Binder substitutions against an ArsR-type helix-turn-helix protein

The target is an HTH arsR-type domain-containing protein from Candidatus Micrarchaeota: MRRRSIIVIRRIETPVERDPDSYVQWLCECLGFGRDELATQIFKDLLKANYKGRHPSSTELCKGRDVTRAAVIYHLNRFIDRGLVERRGRSYSLRDTTLTSTIEEIEEDMLRYFKKFKEIARKVDTEHNIPVE

The starting design is an 88-residue minibinder: GLEELKQEAIKVMEAKAKAGGENAEFEQPIVNALKANDLFLGAMLLQALAQDGRDTGKAEPDVEKLIKAFLKEYFIWAEKNDAPTFSQ

Predicted starting complex, target first:
């Protein structure tokens, strides 16, 4: 079975700050990127470009930053694996046209996963002779 | 198999990292991950190196071939062992 994680859940505290940078940082943490400042910065740069109608390459995301090409590509691949980002040729973009719609698509993925989890849980209960619904 | 490809990747990447080229930032972390038997991280970094080669037009054919072979065996092994995988 292939294992994918969209969210690394520990304990999610409600954010107290209300500025855009705090919201993006909080979202990245909840989606499993931790307090990785570089990951958050790359994601912010991608969002900014996408909202201006641009779909940057990994090389373009390196420009003007003290970052390595390895770090940028590594984090972009993590975003793709988590369902946040898509790659088309050499260009990177949000999975959907907005961050909100991208999160809605991730929600649909999560609902599908939990449907599967419940199915497996019923099989485990059945194997232990526990009545299932 | 995967173990042989792991050892070959370590050997090739370590030699290239010591040469001090522009790809040392990929090669050294790959060596470190594979020596620690962190096959998932090693595979992801190998994929990142291959992507960079395609993005820049500077892909080395022998390196691309090694990466492709390693990733093929990694995904086969990961499927059989229910180990983590990732999107290409």
């Amino acid at each position: 079975m292939r294992r994918r994680s969209i969210i690394v859940i520990r304990r999610i505290e409600t954010p107290v700050e209300r500025d855009p940078d705090s919201y993006v940082q909080w979202l990245c943490e909840c989606l499993g990127f931790g307090r990785d400042e570089l990951a958050t910065q790359i994601f912010k740069d991608l969002l900014k470009a996408n909202y201006k109608g641009r779909h940057p390459s990994s090389t373009e995301l390196c420009k003007g930053r003290d970052v390595t090409r390895a770090a940028v590509i590594y984090h972009l691949n993590r975003f793709i694996d988590r369902g946040l980002v898509e790659r088309r040729g050499r260009s990177y973009s949000l999975r959907d046209t907005t961050l909100t719609s991208t999160i809605e698509e991730i929600e649909e993925d999560m609902l599908r996963y939990f449907k599967k989890f419940k199915e497996i849980a019923r099989k485990v209960d059945t194997e232990h002779n526990i009545p299932v619904e | 198999g995967l173990e042989e490809l792991k050892q070959e990747a370590i050997k090739v990447m370590e030699a290239k990292a010591k040469a001090g080229g522009e790809n040392a930032e990929f090669e050294q972390p790959i060596v470190n991950a594979l020596k620690a038997n962190d096959l998932f991280l090693g595979a992801m970094l190998l994929q990142a190196l291959a992507q960079d080669g395609r993005d820049t037009g500077k892909a080395e054919p022998d390196v691309e071939k090694l990466i492709k072979a390693f990733l093929k065996e990694y995904f086969i092994w990961a499927e059989k062992n229910d180990a983590p995988t990732f999107s290409q």

The site centres on a target helix that presents a largely nonpolar surface of A70, I73 and Y74, with charged R69 at one end and N77 and D81 toward the other. Target R87 and R90 form a basic flank. The binder lays helix 3 across this site, while helix 2 and the loop before it meet target T68, R69 and A70. All structures and outcomes described here are model predictions, and none is an experimental measurement.

Each mutant is made from the parent sequence, meaning the best binder up to that point, and is compared with it.

1. F26Y and Q51A alter a ring that rests on target R69 and A70, and a glutamine that touches target I73 and hydrogen-bonds to N77. Computed binding goes down, and no reliable pose emerges. The added hydroxyl may fit poorly, or alanine may leave a gap over I73, but the pair does not separate these effects.

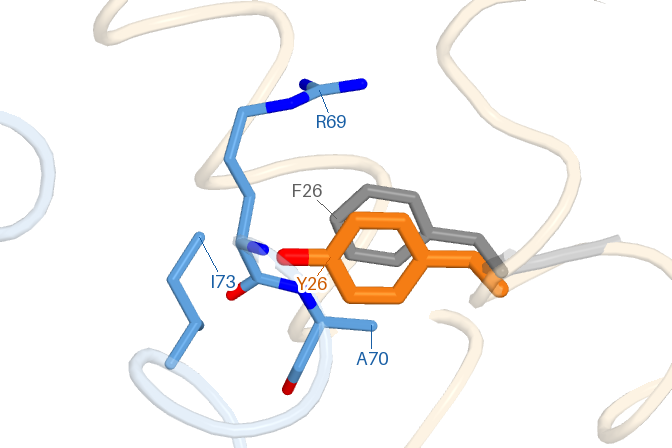
F26Y is laid onto the parent pose near target R69, A70 and I73, with the old side chain gray, the new one orange and target residues blue. In every panel, a dashed line is a polar contact in that particular model; the discussion ignores those that don't recur across predictions.

2. E25D is paired with T85Y. Binder E25 lies against target T68 and hydrogen-bonds to the backbone of R69 and A70, while T85 only grazes target R2, R3 and D81. The mutant is a poorer predicted binder, with an uncertain placement. Aspartate may be too short for those backbone bonds, though the bulky tyrosine could also contribute.

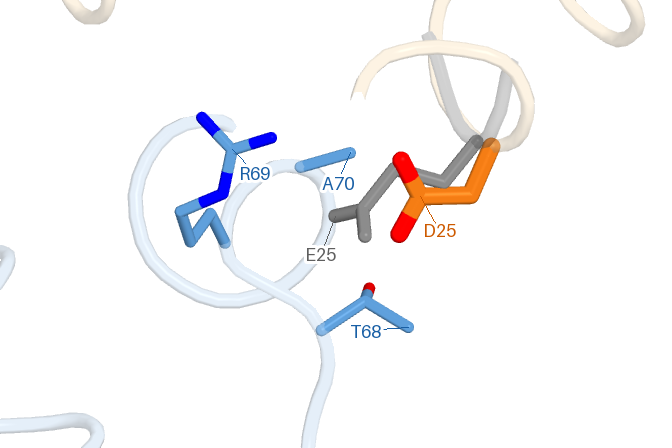
E25D is overlaid on the parent pose beside target T68, R69 and A70.

3. E22T and N23I change two loop residues that hydrogen-bond to target R69, E22 doing so through its backbone. This mutant comes out behind in the prediction and has no dependable pose. Isoleucine cannot make side-chain hydrogen bonds, and two adjacent beta-branched residues may distort the loop.

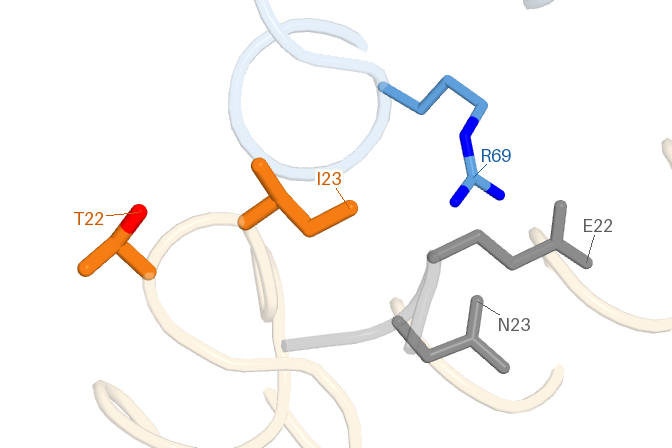
E22T and N23I appear on the parent pose with target R69.

4. E22I changes only the residue whose backbone bonds to target R69. It is expected to be a weaker binder, and its pose is unresolved. Since isoleucine retains the backbone groups, the cost may lie in loop shape or in losing a negative charge near the arginine.

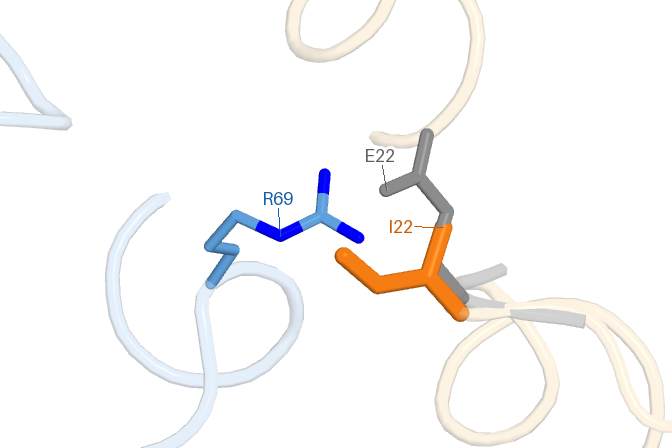
E22I is superimposed on the parent pose next to target R69.

5. Q51L and T56V make helix 3 less polar. Binder Q51 contacts target I73 and N77, and T56 lightly brushes target R90. Computed binding falls, with no trustworthy pose to explain it. Both substitutions remove hydrogen-bonding groups, and either could be responsible.

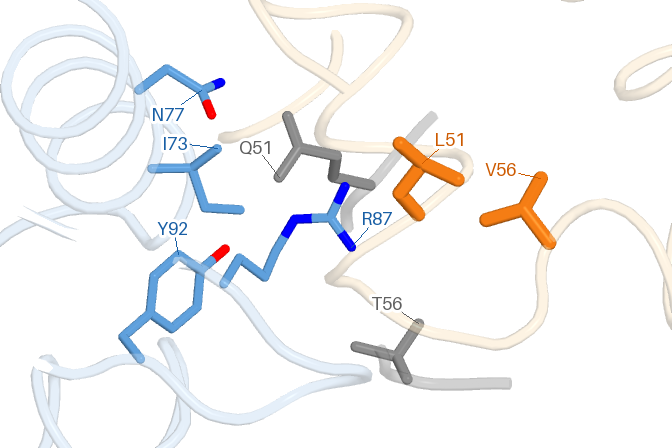
Q51L and T56V are shown with target I73, N77, R87 and Y92.

6. Q51L, at the contact with target I73 and N77, now comes with R54L, which replaces an arginine close to the like charge of target R87. The mutant is a better predicted binder and becomes the parent sequence. L51 sits against target I73 and R87, and L54 skims G89 and R90. Binder F26 also gains contact with target I73, and D55 adds hydrogen bonds to target S57 and the T59 backbone. Relief of charge repulsion is a plausible cause, although R54L is not tested alone.

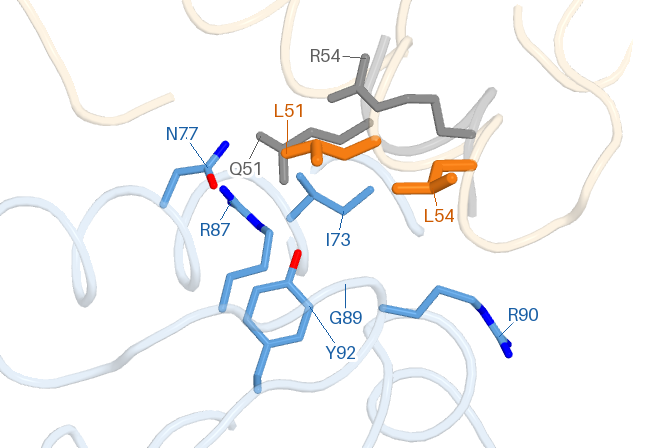
Q51L and R54L are drawn among target I73, N77, R87, G89, R90 and Y92.

7. P84E replaces a proline in the binder's terminal loop that has only marginal contact with target R4. Computed binding drops sharply, and the pose becomes uncertain. That faint contact does not explain the loss. Proline's rigidity may help position the tail that reaches target D81.

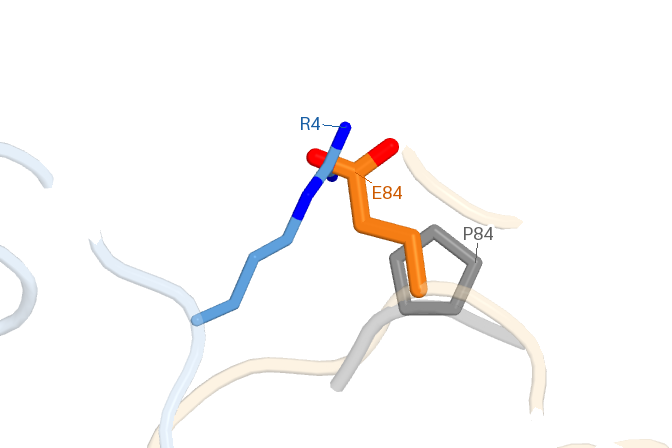
P84E is placed on the parent pose near target R4.

8. L51V shortens the side chain lying on target I73 and R87, and D52N neutralizes an aspartate salt-bridged to target R69. The pair comes out behind in the prediction, without a settled pose. Loss of the salt bridge is a likely cost, but valine's shorter reach and lower helix propensity could matter too.

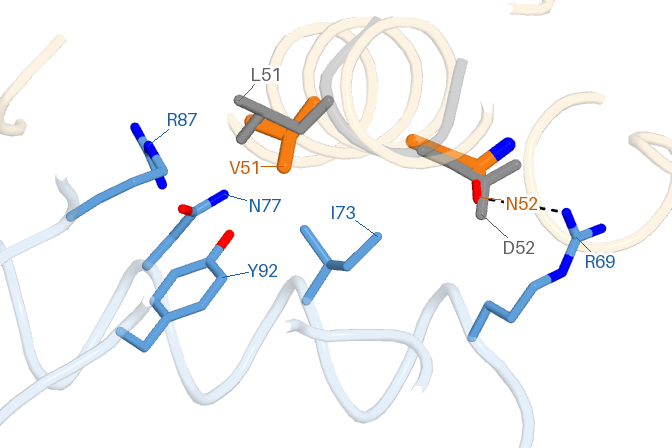
L51V and D52N are shown with target R69, I73, N77, R87 and Y92.

9. L54I exchanges the leucine at the edge of target G89 and R90 for its isomer. The result is a poorer predicted binder that cannot be placed reliably. With so little contact here, the difference may reflect leucine's better fit to a helix.

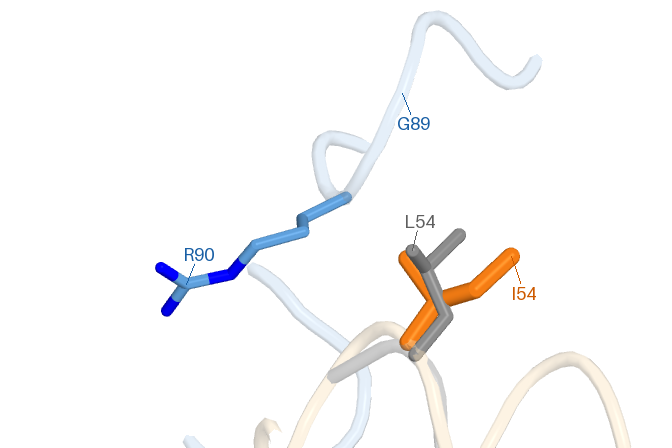
L54I is seen beside target G89 and R90.

10. L54E puts an acid at the same position, where leucine skims target G89 and R90. Computed binding goes down, and no clear pose results. An acid might seem suited to this basic flank, but charge alone apparently does not govern the position: leucine does better than both glutamate and isoleucine.

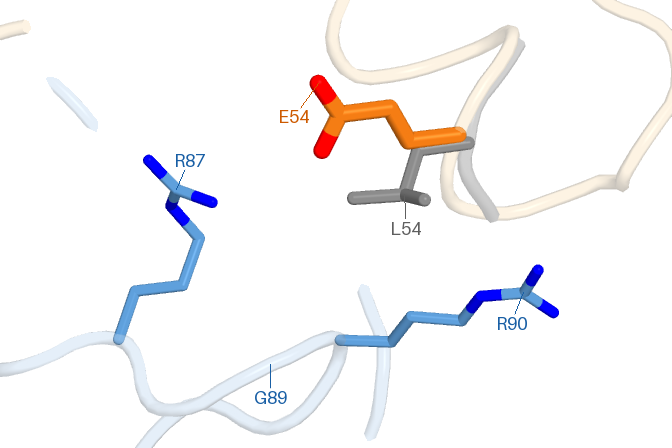
L54E is drawn with target R87, G89 and R90.

11. E25K reverses the charge of a residue that touches target T68, salt-bridges to R69 and bonds to the backbone of R69 and A70. Alongside it, M44Q changes a contact with target Y74. This mutant is expected to be a much stronger binder, and both substitutions enter the parent sequence. The pose shifts: K25 forms a salt bridge with target D66, Q44 stays on Y74, and binder F26 leaves target R69 and gains T68, A71 and Y74. Binder E22 and N23 lose their hydrogen bonds to R69. The new charge pair and better-seated ring probably outweigh the lost bonds, though neither substitution can take sole credit.

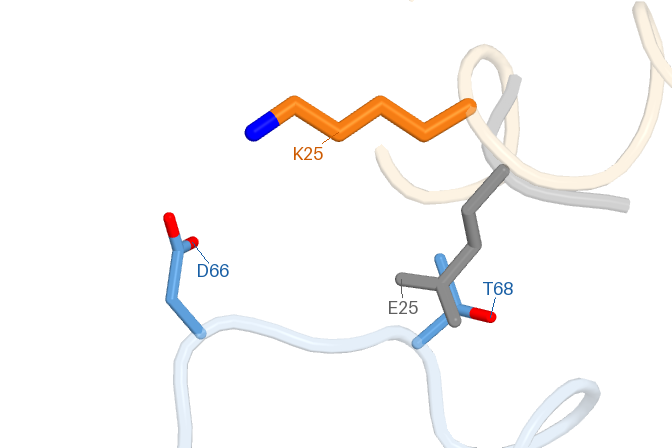
E25K is shown near target D66 and T68, with the old binder laid onto the new pose.

12. L49A trims a helix 3 leucine that scarcely reaches target A70. The mutant comes out far behind in the prediction and lacks a reliable pose. Its target contact cannot account for so much, so the leucine may instead support the binder's own fold.

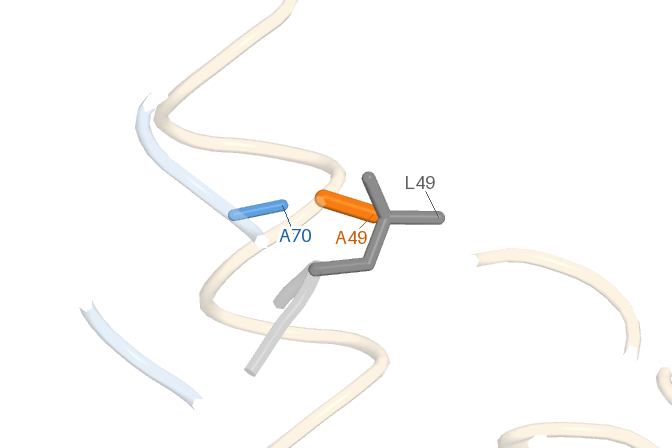
L49A is pictured with target A70.

13. L51Q restores the starting glutamine where leucine now touches only target I73. Computed binding goes up, and the substitution is carried forward. Q51 lies against target I73 and R87, and binder D52 gains contact with I73, but the original hydrogen bond to target N77 does not reappear. A long side chain with a polar tip may suit this border between nonpolar and charged surface. This also suggests that R54L drives the gain in mutant 6, although the pose has since changed.

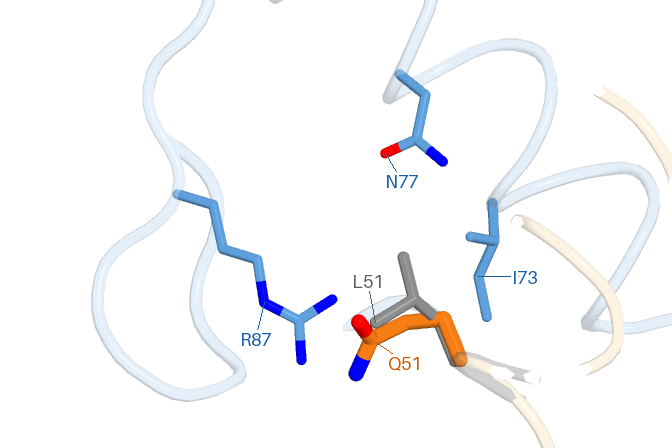
L51Q is shown among target I73, N77 and R87.

14. D52W puts a large aromatic in place of the aspartate that nestles against target R69, A70 and I73 and salt-bridges to R69. It is a far poorer predicted binder, with no dependable placement. Tryptophan removes the charge pair and probably overfills the space.

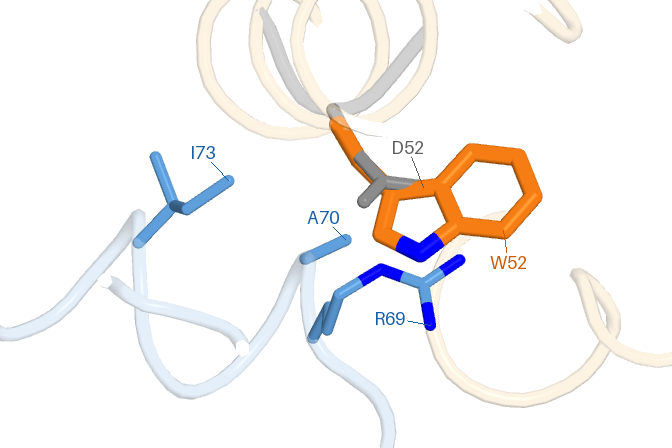
D52W is overlaid on the parent pose against target R69, A70 and I73.

15. F26W enlarges the ring seated on target T68, A70, A71 and Y74. Computed binding falls steeply. Tryptophan touches the same residues, and binder Q51 even gains a hydrogen bond to target R87, so the contacts do not explain the result. The larger ring may fit only with strain.

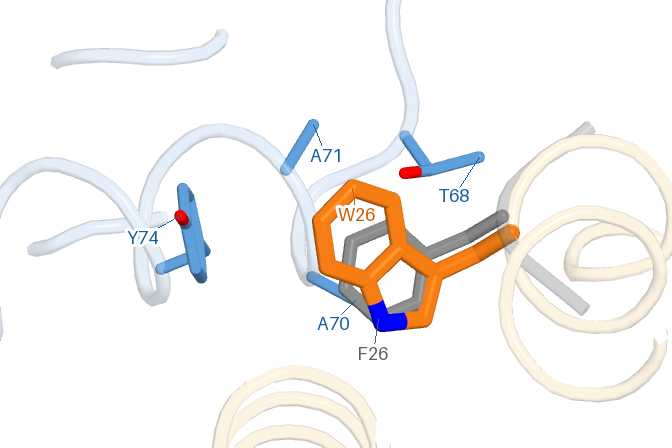
F26W is drawn against target T68, A70, A71 and Y74.

16. A48L adds bulk where helix 3 meets target I73 and Y74. The mutant is expected to be a much weaker binder, and its pose is unresolved. Alanine probably permits a close approach between the helices that leucine blocks.

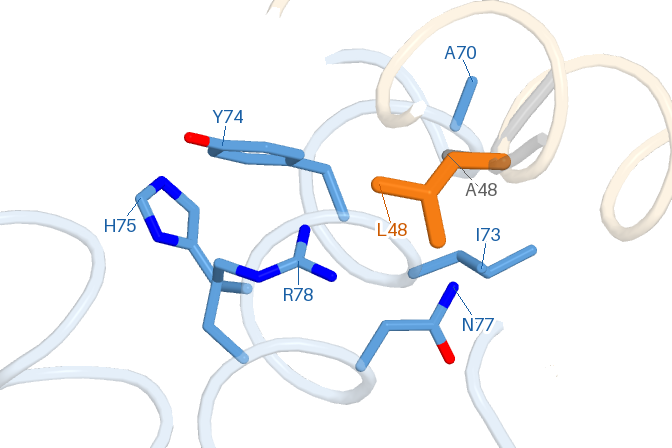
A48L is laid onto the parent pose facing target A70, I73, Y74, H75, N77 and R78.

17. N23F changes a loop residue that just grazes target T68, and L45A shortens a leucine resting on target Y74. Together they come out far behind in the prediction, leaving no reliable pose. Lost packing around the tyrosine is a reasonable explanation, but phenylalanine may also disturb the loop.

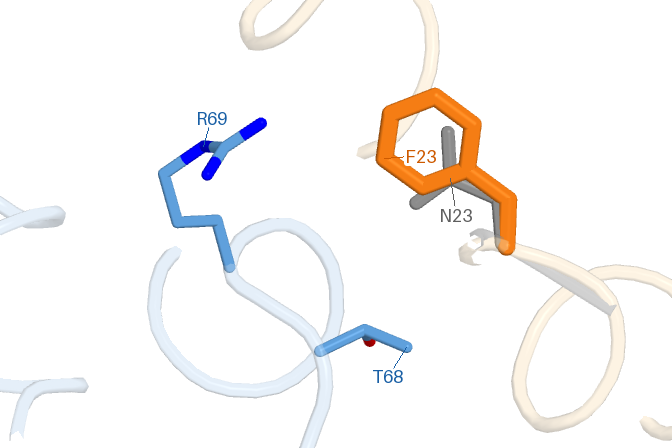
N23F appears on the parent pose near target T68 and R69.

18. K25L replaces the lysine paired with target D66, and F86W enlarges a tail residue in slight contact with target D81. Computed binding goes down by a large margin. L25 finds no steady partner, W86 still only brushes D81, and binder S87 loses its hydrogen bonds to that aspartate. Binder K58 is no longer near the like charge of target R69, but the polar contacts lost at both ends of the site seem to matter more.

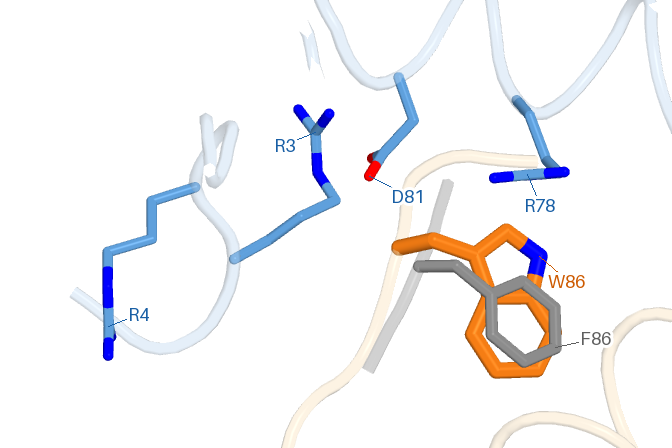
F86W is shown with target R3, R4, R78 and D81.

19. Q44V and T56E change residues that lie against target Y74 and R69, respectively. Computed binding is about the same, and the parent sequence is retained. V44 keeps the tyrosine contact, while E56 stays on R69 and adds a salt bridge. That bridge may add little because R69 already has acidic partners, or the two substitutions may offset each other.

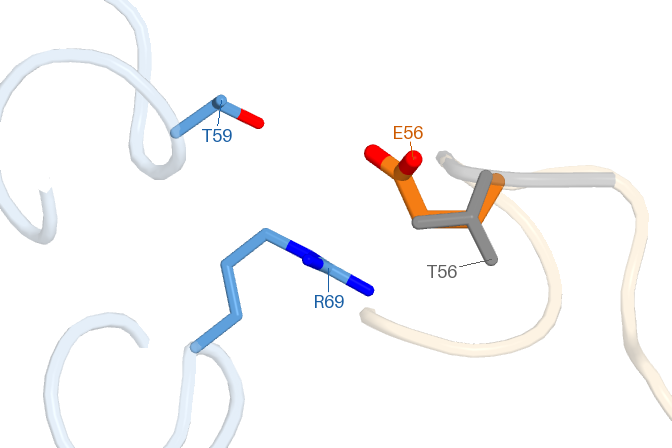
T56E is drawn beside target T59 and R69.

The best design is mutant 13, a far better predicted binder than the start, with a confidently modelled interface. Its net substitutions are E25K, M44Q and R54L: GLEELKQEAIKVMEAKAKAGGENAKFEQPIVNALKANDLFLGAQLLQALAQDGLDTGKAEPDVEKLIKAFLKEYFIWAEKNDAPTFSQ

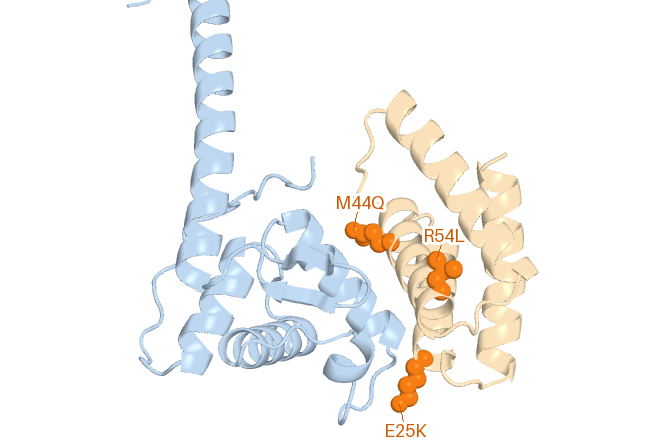
The final complex shows the target in pale blue and the binder in pale orange, with side chains that differ from the start as orange spheres.

The predictions favor a binder that fits closely over target A70, I73 and Y74. Binder position 26 prefers phenylalanine to tryptophan, and position 48 prefers a small side chain. Binder L41, Q44 and L45 complete the surface around target Y74, with position 44 keeping that contact as methionine, glutamine or valine. In the final pose, glutamine is favored over leucine at binder position 51, against target I73 and R87.

Around this centre, the favored design pairs binder K25 with target D66, binder D52 and E22 with target R69, and binder D55 with target R87, while binder S87 hydrogen-bonds to target D81. Leucine is the best of the residues tried at binder position 54, where arginine starts out beside a like charge. The predictions argue against added bulk at binder positions 26, 48 and 52. They also favor keeping binder L49 and P84, which hardly touch the target but may hold the contacting parts in shape.